# Nanobody contacts with a Ceratobasidium glutathione peroxidase

Target, glutathione peroxidase from Ceratobasidium: MILRPALISTALRARPLRSTTSSFILSSFATSSSGPTEYQKRQMGAKETVEAAIAGHKVVVFSKSYCPYCKAAKARIGELDVADVDIYELDEREDGAEIQAYLLDKTKQRTVPNIFISQTHIGGSDDLQAALRKGTVQELLAK

Starting nanobody (VHH): QVQLQESGGGLVQPGGSLRLSCAASGTSISRKIMGWYRQAPGKERELVASISSRGSTFYAESVEGRFTISRDNVKNTLYLQMNSLKPEDTAMYYCRDLISGSWGQGTQVTVSS

Here is the predicted structure of the unmutated complex.
Amino acid sequence: MILRPALISTALRARPLRSTTSSFILSSFATSSSGPTEYQKRQMGAKETVEAAIAGHKVVVFSKSYCPYCKAAKARIGELDVADVDIYELDEREDGAEIQAYLLDKTKQRTVPNIFISQTHIGGSDDLQAALRKGTVQELLAK
Amino acid sequence: QVQLQESGGGLVQPGGSLRLSCAASGTSISRKIMGWYRQAPGKERELVASISSRGSTFYAESVEGRFTISRDNVKNTLYLQMNSLKPEDTAMYYCRDLISGSWGQGTQVTVSS
């Protein structure tokens, strides 16, 4: 049997149709029983991470390492006389998207940098500059 | 181009001391905010100590009074003196330039009887 050039045509029928069609239809799913549970765990973990960071440090910056506004904000913070600074590069974390989603829910700010000083939400890079000009940052650091 | 190289880790008994070093190249560490972080198995990386551009220091509550961060601008080296070590200080320790975001590769500290 030329080992089935014609039978390969025939064999096409049972195996490929059954497994391909079934798998693809199931993988395109209308339901996902494990997705919501994993999502809920990640959201709770992201909330805990964000709240612990904000409570535990005088200055917290949620950042992306490649973002020019993030680099500018970090440089300005680096010029201040404050040591208790932590910076979260969300693009370098597995939970970065969940953290950013939680920050949007908490602050109504989707963007990075997302800056907190003495548990007070400052905002982004422009908001930091404005707060520095007003003396607000300096007042918060003094607390 | 920034390179941070930690050294000085090792195995030590409880109550012992170690001094970690972080040699920097490709940048000066003077007038930079620099930090030491640690990561224990199964835990997130955490800030342990930092030094501001002007020399102010911060210490995590768990290490305050036992650890001292310092920098030598001539040698371009950051230090962490660790005294009265406890088993819970066991972790990989990392040097970080907080502004550039650069990390060293880490040095292991193990505190065990």

The site comprised a target helix bearing Lys74 and Gly78, the acidic Asp81–Asp84 loop, and the following strand, Val85–Ile87. In the starting design, the binder's CDR2 lay along the loop, CDR3 reached the helix and strand, and CDR1 touched Ala83 and Val85. Binder framework residues also took part: Tyr37 met target Asp86, Leu47 met His57, and Glu44 met Thr49 and Arg93.

All structures and binding outcomes were computed, not measured. Residues are numbered sequentially along each chain, not by an antibody scheme. Each step made two swaps in the current lead, initially the starting design.

## CDR2 and the acidic loop

Step 1, F58V/I99V, came out far behind the starting design in the prediction. Binder Phe58 in CDR2 had rested against target His57, Ala83 and Asp84, and Ile99 in CDR3 against Lys74 and Gly78. The variant had no reliable pose. Valine is smaller than either residue and may have left both patches underfilled.

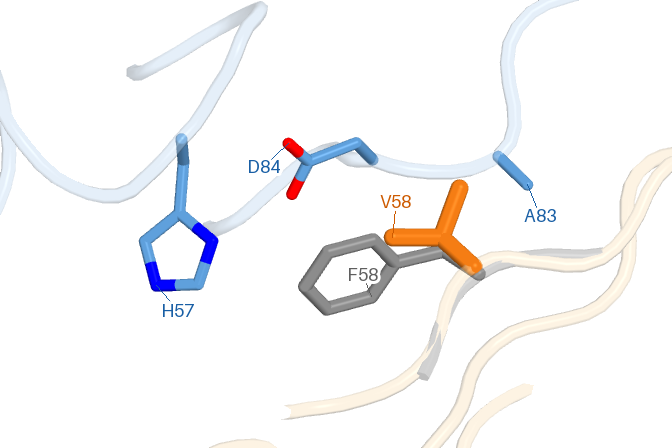
F58V overlaid on the lead's pose near target His57, Ala83 and Asp84, with the old side chain gray, the new one orange and target residues blue. The close-ups each come from a single predicted structure, whose polar contacts are dashed; the description keeps to bonds found in a majority of the models.

In step 2, S52N/S53A scored far below the current lead. Binder Ser52 had hydrogen-bonded to target Asp81 and lain against Val82 and Ala83, while Ser53 had bonded to the Gly78 backbone. The nanobody docked differently, with Asn52 bonding to the Leu80 backbone and Ala53 making no lasting contact. Losing two short hydroxyl side chains plausibly loosened the hold on the loop.

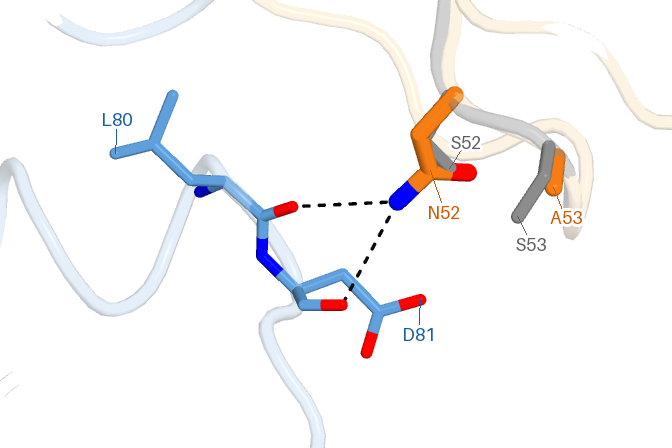
S52N/S53A near target Leu80 and Asp81, with the old binder overlaid on the new pose.

The CDR2 pair S56G/T57A, in step 3, was predicted to bind much more weakly. Binder Ser56 had hydrogen-bonded to target Asp81, and Thr57 had only grazed Ala83. In an altered pose, Gly56 reached Asp81 through its backbone and Ala57 brushed Glu79. A backbone bond may be a poor substitute for the serine hydroxyl, and glycine may also have made CDR2 more flexible.

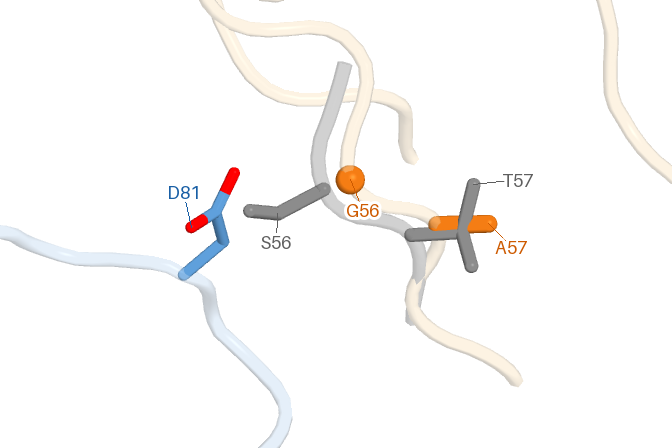
S56G/T57A near target Asp81, with the old binder overlaid on the new pose.

Step 4 introduced S50D/S53G and fell far behind in the prediction. Binder Ser50 and Ser53 had hydrogen-bonded to the backbones of target Ala83 and Gly78, respectively, and no convincing pose emerged without them. Aspartate probably suited the already acidic loop poorly, and glycine has no side chain to bond with.

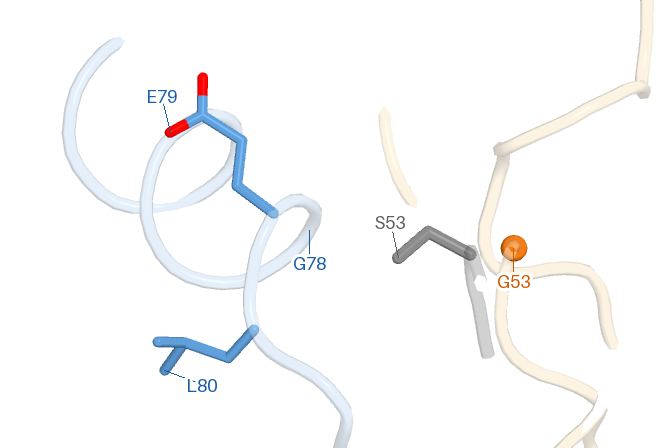
S53G overlaid on the lead's pose near target Gly78, Glu79 and Leu80.

R54Y/S56N, in step 5, also scored far below the current lead. Both binder positions had addressed target Asp81, Arg54 by packing and Ser56 by a hydrogen bond. The variant could not be placed with confidence. It lacked a positive charge beside the acidic loop and carried a longer group at position 56, either of which could have mattered.

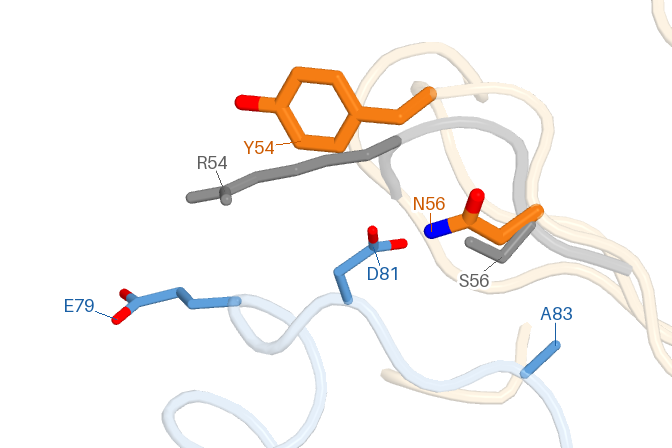
R54Y/S56N overlaid on the lead's pose near target Glu79, Asp81 and Ala83.

## The His57 patch, the strand and the loop

Step 6, F58Y/L98I, came out ahead in the prediction and became the current lead. Binder Tyr58 kept the ring contacts with target His57, Ala83 and Asp84, adding a hydroxyl compatible with those polar surroundings. In CDR3, Leu98 had touched Val85, whereas Ile98 touched both Val85 and Ile87. Binder Ile99 gained contact with Ile77, although Ile33 lost its packing on Ala83 and Val85, and Ser53 its bond to Gly78. A better hydrophobic fit along the strand may have helped, but neither swap was tested alone.

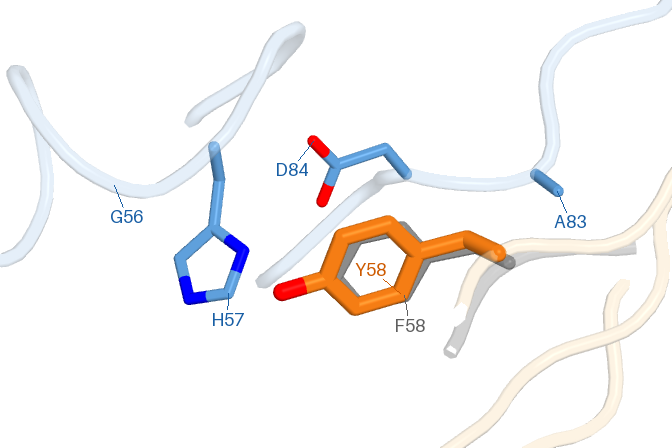
F58Y near target Gly56, His57, Ala83 and Asp84.

In step 7, R31I/S52T was predicted to bind more tightly still and was carried forward as the current lead. Binder position 31, in CDR1, made no persistent target contact as either residue. Thr52 matched serine's hydrogen bond to target Asp81 and its packing against Val82 and Ala83. Elsewhere, binder Ser53 lost a bond to the Leu80 backbone, Ile98 lost Val85, and Ile99 lost Ile77. The contacts therefore did not explain the gain, though threonine's branching might have steadied CDR2.

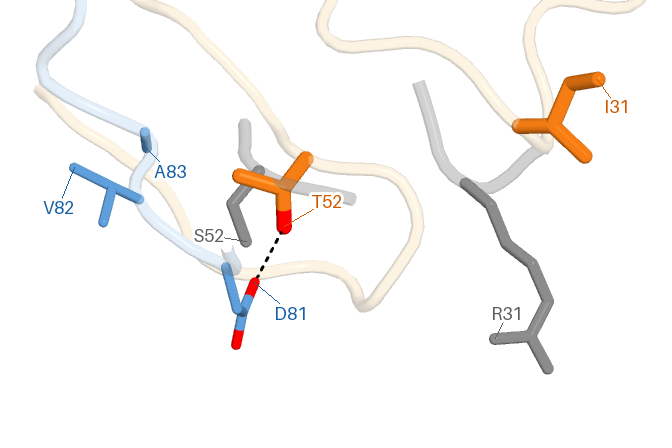
R31I/S52T, with target Asp81, Val82 and Ala83 shown.

## CDR3 and the CDR1 and CDR2 contacts around the loop

T52S/I99G, in step 8, scored far below the new lead. Binder Thr52 had held the target loop, and Ile99 had covered Lys74 and Gly78 on the helix; the variant gave no dependable pose. Because earlier leads had accommodated Ser52, removal of the Ile99 side chain was the likelier cause.

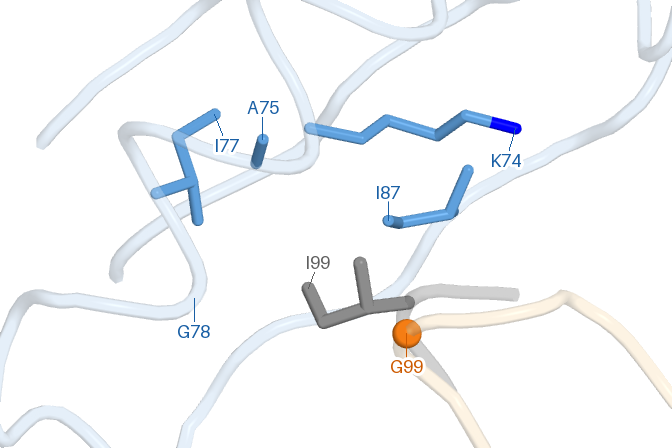
I99G overlaid on the lead's pose near target Lys74, Ala75, Ile77, Gly78 and Ile87.

Step 9, I33S/R96L, was predicted to bind far more weakly. Binder Ile33 in CDR1 had only skimmed target Ile77, Gly78 and Val82, but Arg96 in CDR3 had formed a salt bridge with Asp86 and a hydrogen bond to the Ile87 backbone. Leucine can supply neither through its side chain, which may explain why the docking became uncertain, although Ser33 could have contributed.

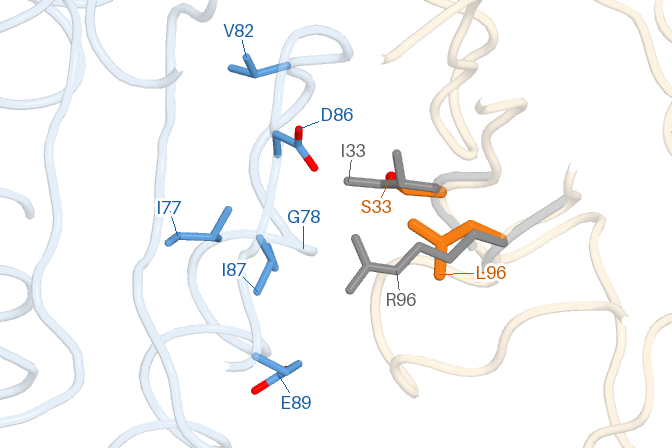
I33S/R96L overlaid on the lead's pose near target Ile77, Gly78, Val82, Asp86, Ile87 and Glu89.

With R54K/Y58E, step 10 came out behind in the prediction, though less severely. The pose shifted, and binder Lys54 bonded to target Asp81 through its backbone, where arginine had packed. Glu58 still touched Ala83 and Asp84 but lost His57 and brought its negative charge near Asp84, a likely source of repulsion. Binder Ile33 and Thr52 gained packing on Asp81, and Ile33 on Val85, while Ser56 lost its Asp81 bond and Ile98 its Ile87 contact.

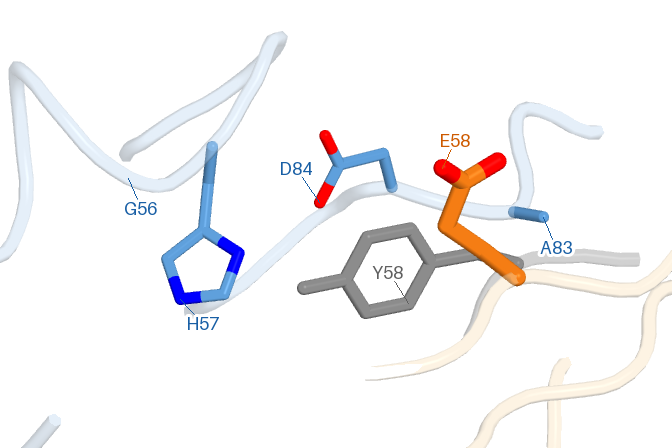
Y58E near target Gly56, His57, Ala83 and Asp84.

The CDR3 pair I98F/I99A scored far below the current lead in step 11. The binder's two isoleucines had covered target Ile87, Lys74 and Gly78. In the variant they gave way to contacts on another surface, with Phe98 against Gln138 and Glu139, and Ala99 just reaching Ala142. A bulky ring beside a very short side chain apparently fitted the original site poorly.

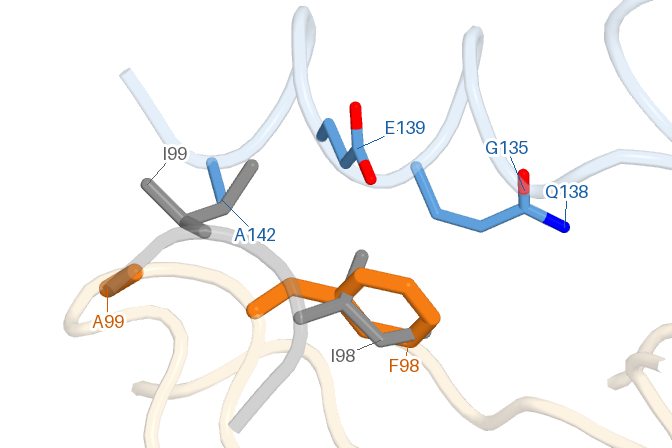
I98F/I99A near target Gly135, Gln138, Glu139 and Ala142, with the old binder overlaid on the new pose.

In step 12, S56Y/T57V trailed far behind in the prediction. Binder Ser56 had bonded to target Asp81, with Thr57 at the fringe of Ala83, and no trustworthy pose remained after the swaps. Tyrosine retains a hydroxyl but probably holds it too far out to reproduce serine's bond.

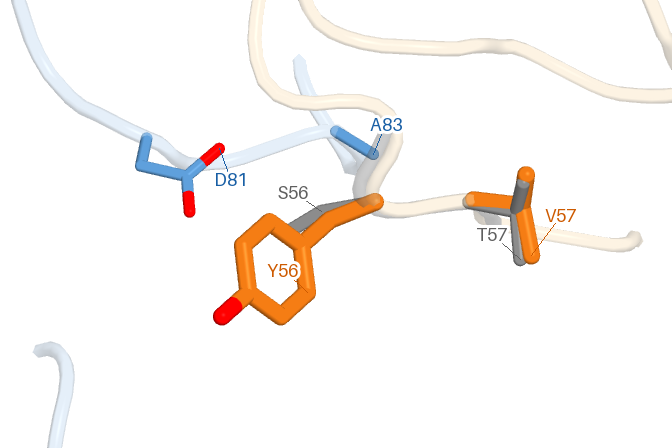
S56Y/T57V overlaid on the lead's pose near target Asp81 and Ala83.

## Contacts with Asp81, Asp86 and the helix

Step 13, R54H/I99D, was predicted to bind much more weakly. Binder Arg54 had lain against target Asp81 and Ile99 against the helix, whereas the variant's placement was unresolved. Histidine is shorter than arginine and mostly uncharged. Aspartate might have been attracted to Lys74, but it offers little nonpolar surface to cover Gly78.

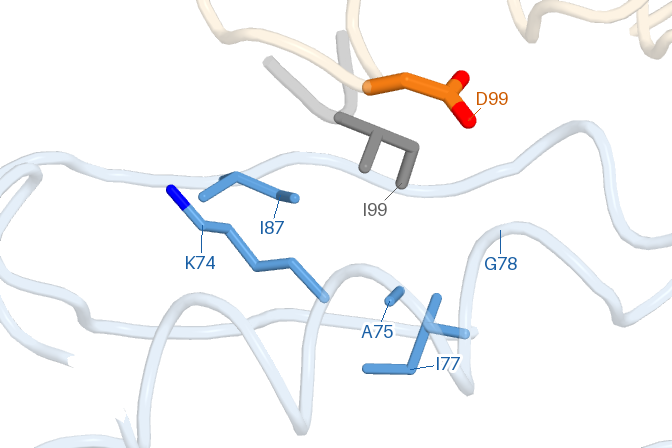
I99D overlaid on the lead's pose near target Lys74, Ala75, Ile77, Gly78 and Ile87.

R96Y/I99T, in step 14, scored far below the current lead. It replaced the binder residues that had gripped target Asp86 and Ile87 and covered Lys74 and Gly78, and it yielded no credible pose. Tyrosine cannot form the salt bridge, and threonine is smaller and more polar than isoleucine, so both CDR3 contacts may have suffered.

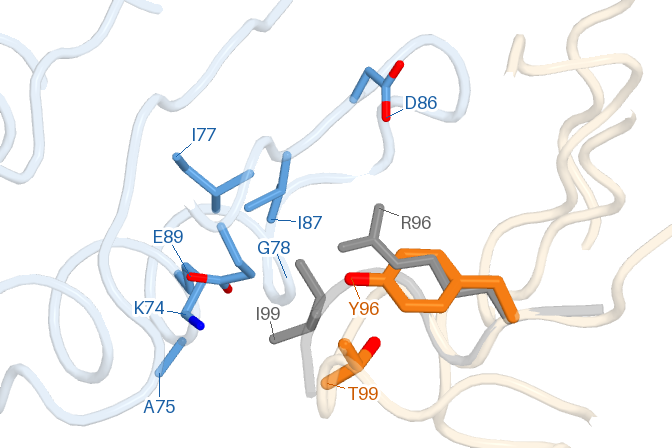
R96Y/I99T overlaid on the lead's pose near target Lys74, Gly78, Asp86 and Ile87.

Step 15 combined S56N/R96H and came out far behind in the prediction. Binder Ser56 and Arg96 had engaged target Asp81 and Asp86, respectively, and the variant again lacked a reliable pose. Both replacements can form hydrogen bonds, but asparagine probably had the wrong geometry and histidine too little reach and charge.

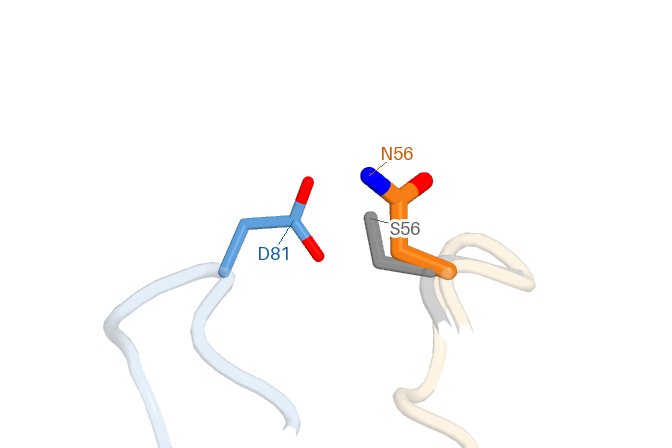
S56N overlaid on the lead's pose near target Asp81.

## The interface as a whole

The best design was the lead from step 7, carrying R31I/S52T/F58Y/L98I. It scored above the starting design, and its interface was predicted with confidence.

Final sequence: QVQLQESGGGLVQPGGSLRLSCAASGTSISIKIMGWYRQAPGKERELVASITSRGSTYYAESVEGRFTISRDNVKNTLYLQMNSLKPEDTAMYYCRDIISGSWGQGTQVTVSS

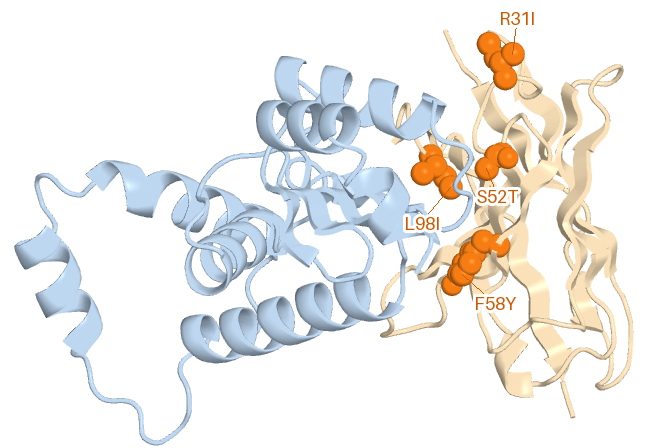
The final complex, with the target pale blue, the binder pale orange and side chains that differ from the start as orange spheres.

Because swaps came in pairs, preferences at single positions remained inferences. On the target's acidic loop, the predictions favored small hydroxyl side chains: binder Ser50 for the Ala83 backbone, and Thr52 and Ser56 for Asp81, with Arg54 alongside. They favored an aromatic ring at binder position 58, over target His57, Ala83 and Asp84.

In CDR3, the predictions favored Arg96 for target Asp86 and the Ile87 backbone, and branched hydrophobic side chains beside it, with Ile98 on Ile87 and Ile99 on Lys74 and Gly78. Framework Tyr37, Glu44 and Leu47 completed the interface but were never varied. The predictions argued against adding negative charge near the acidic loop, replacing Ser56 or Arg96, and putting anything smaller or more polar than isoleucine at position 99.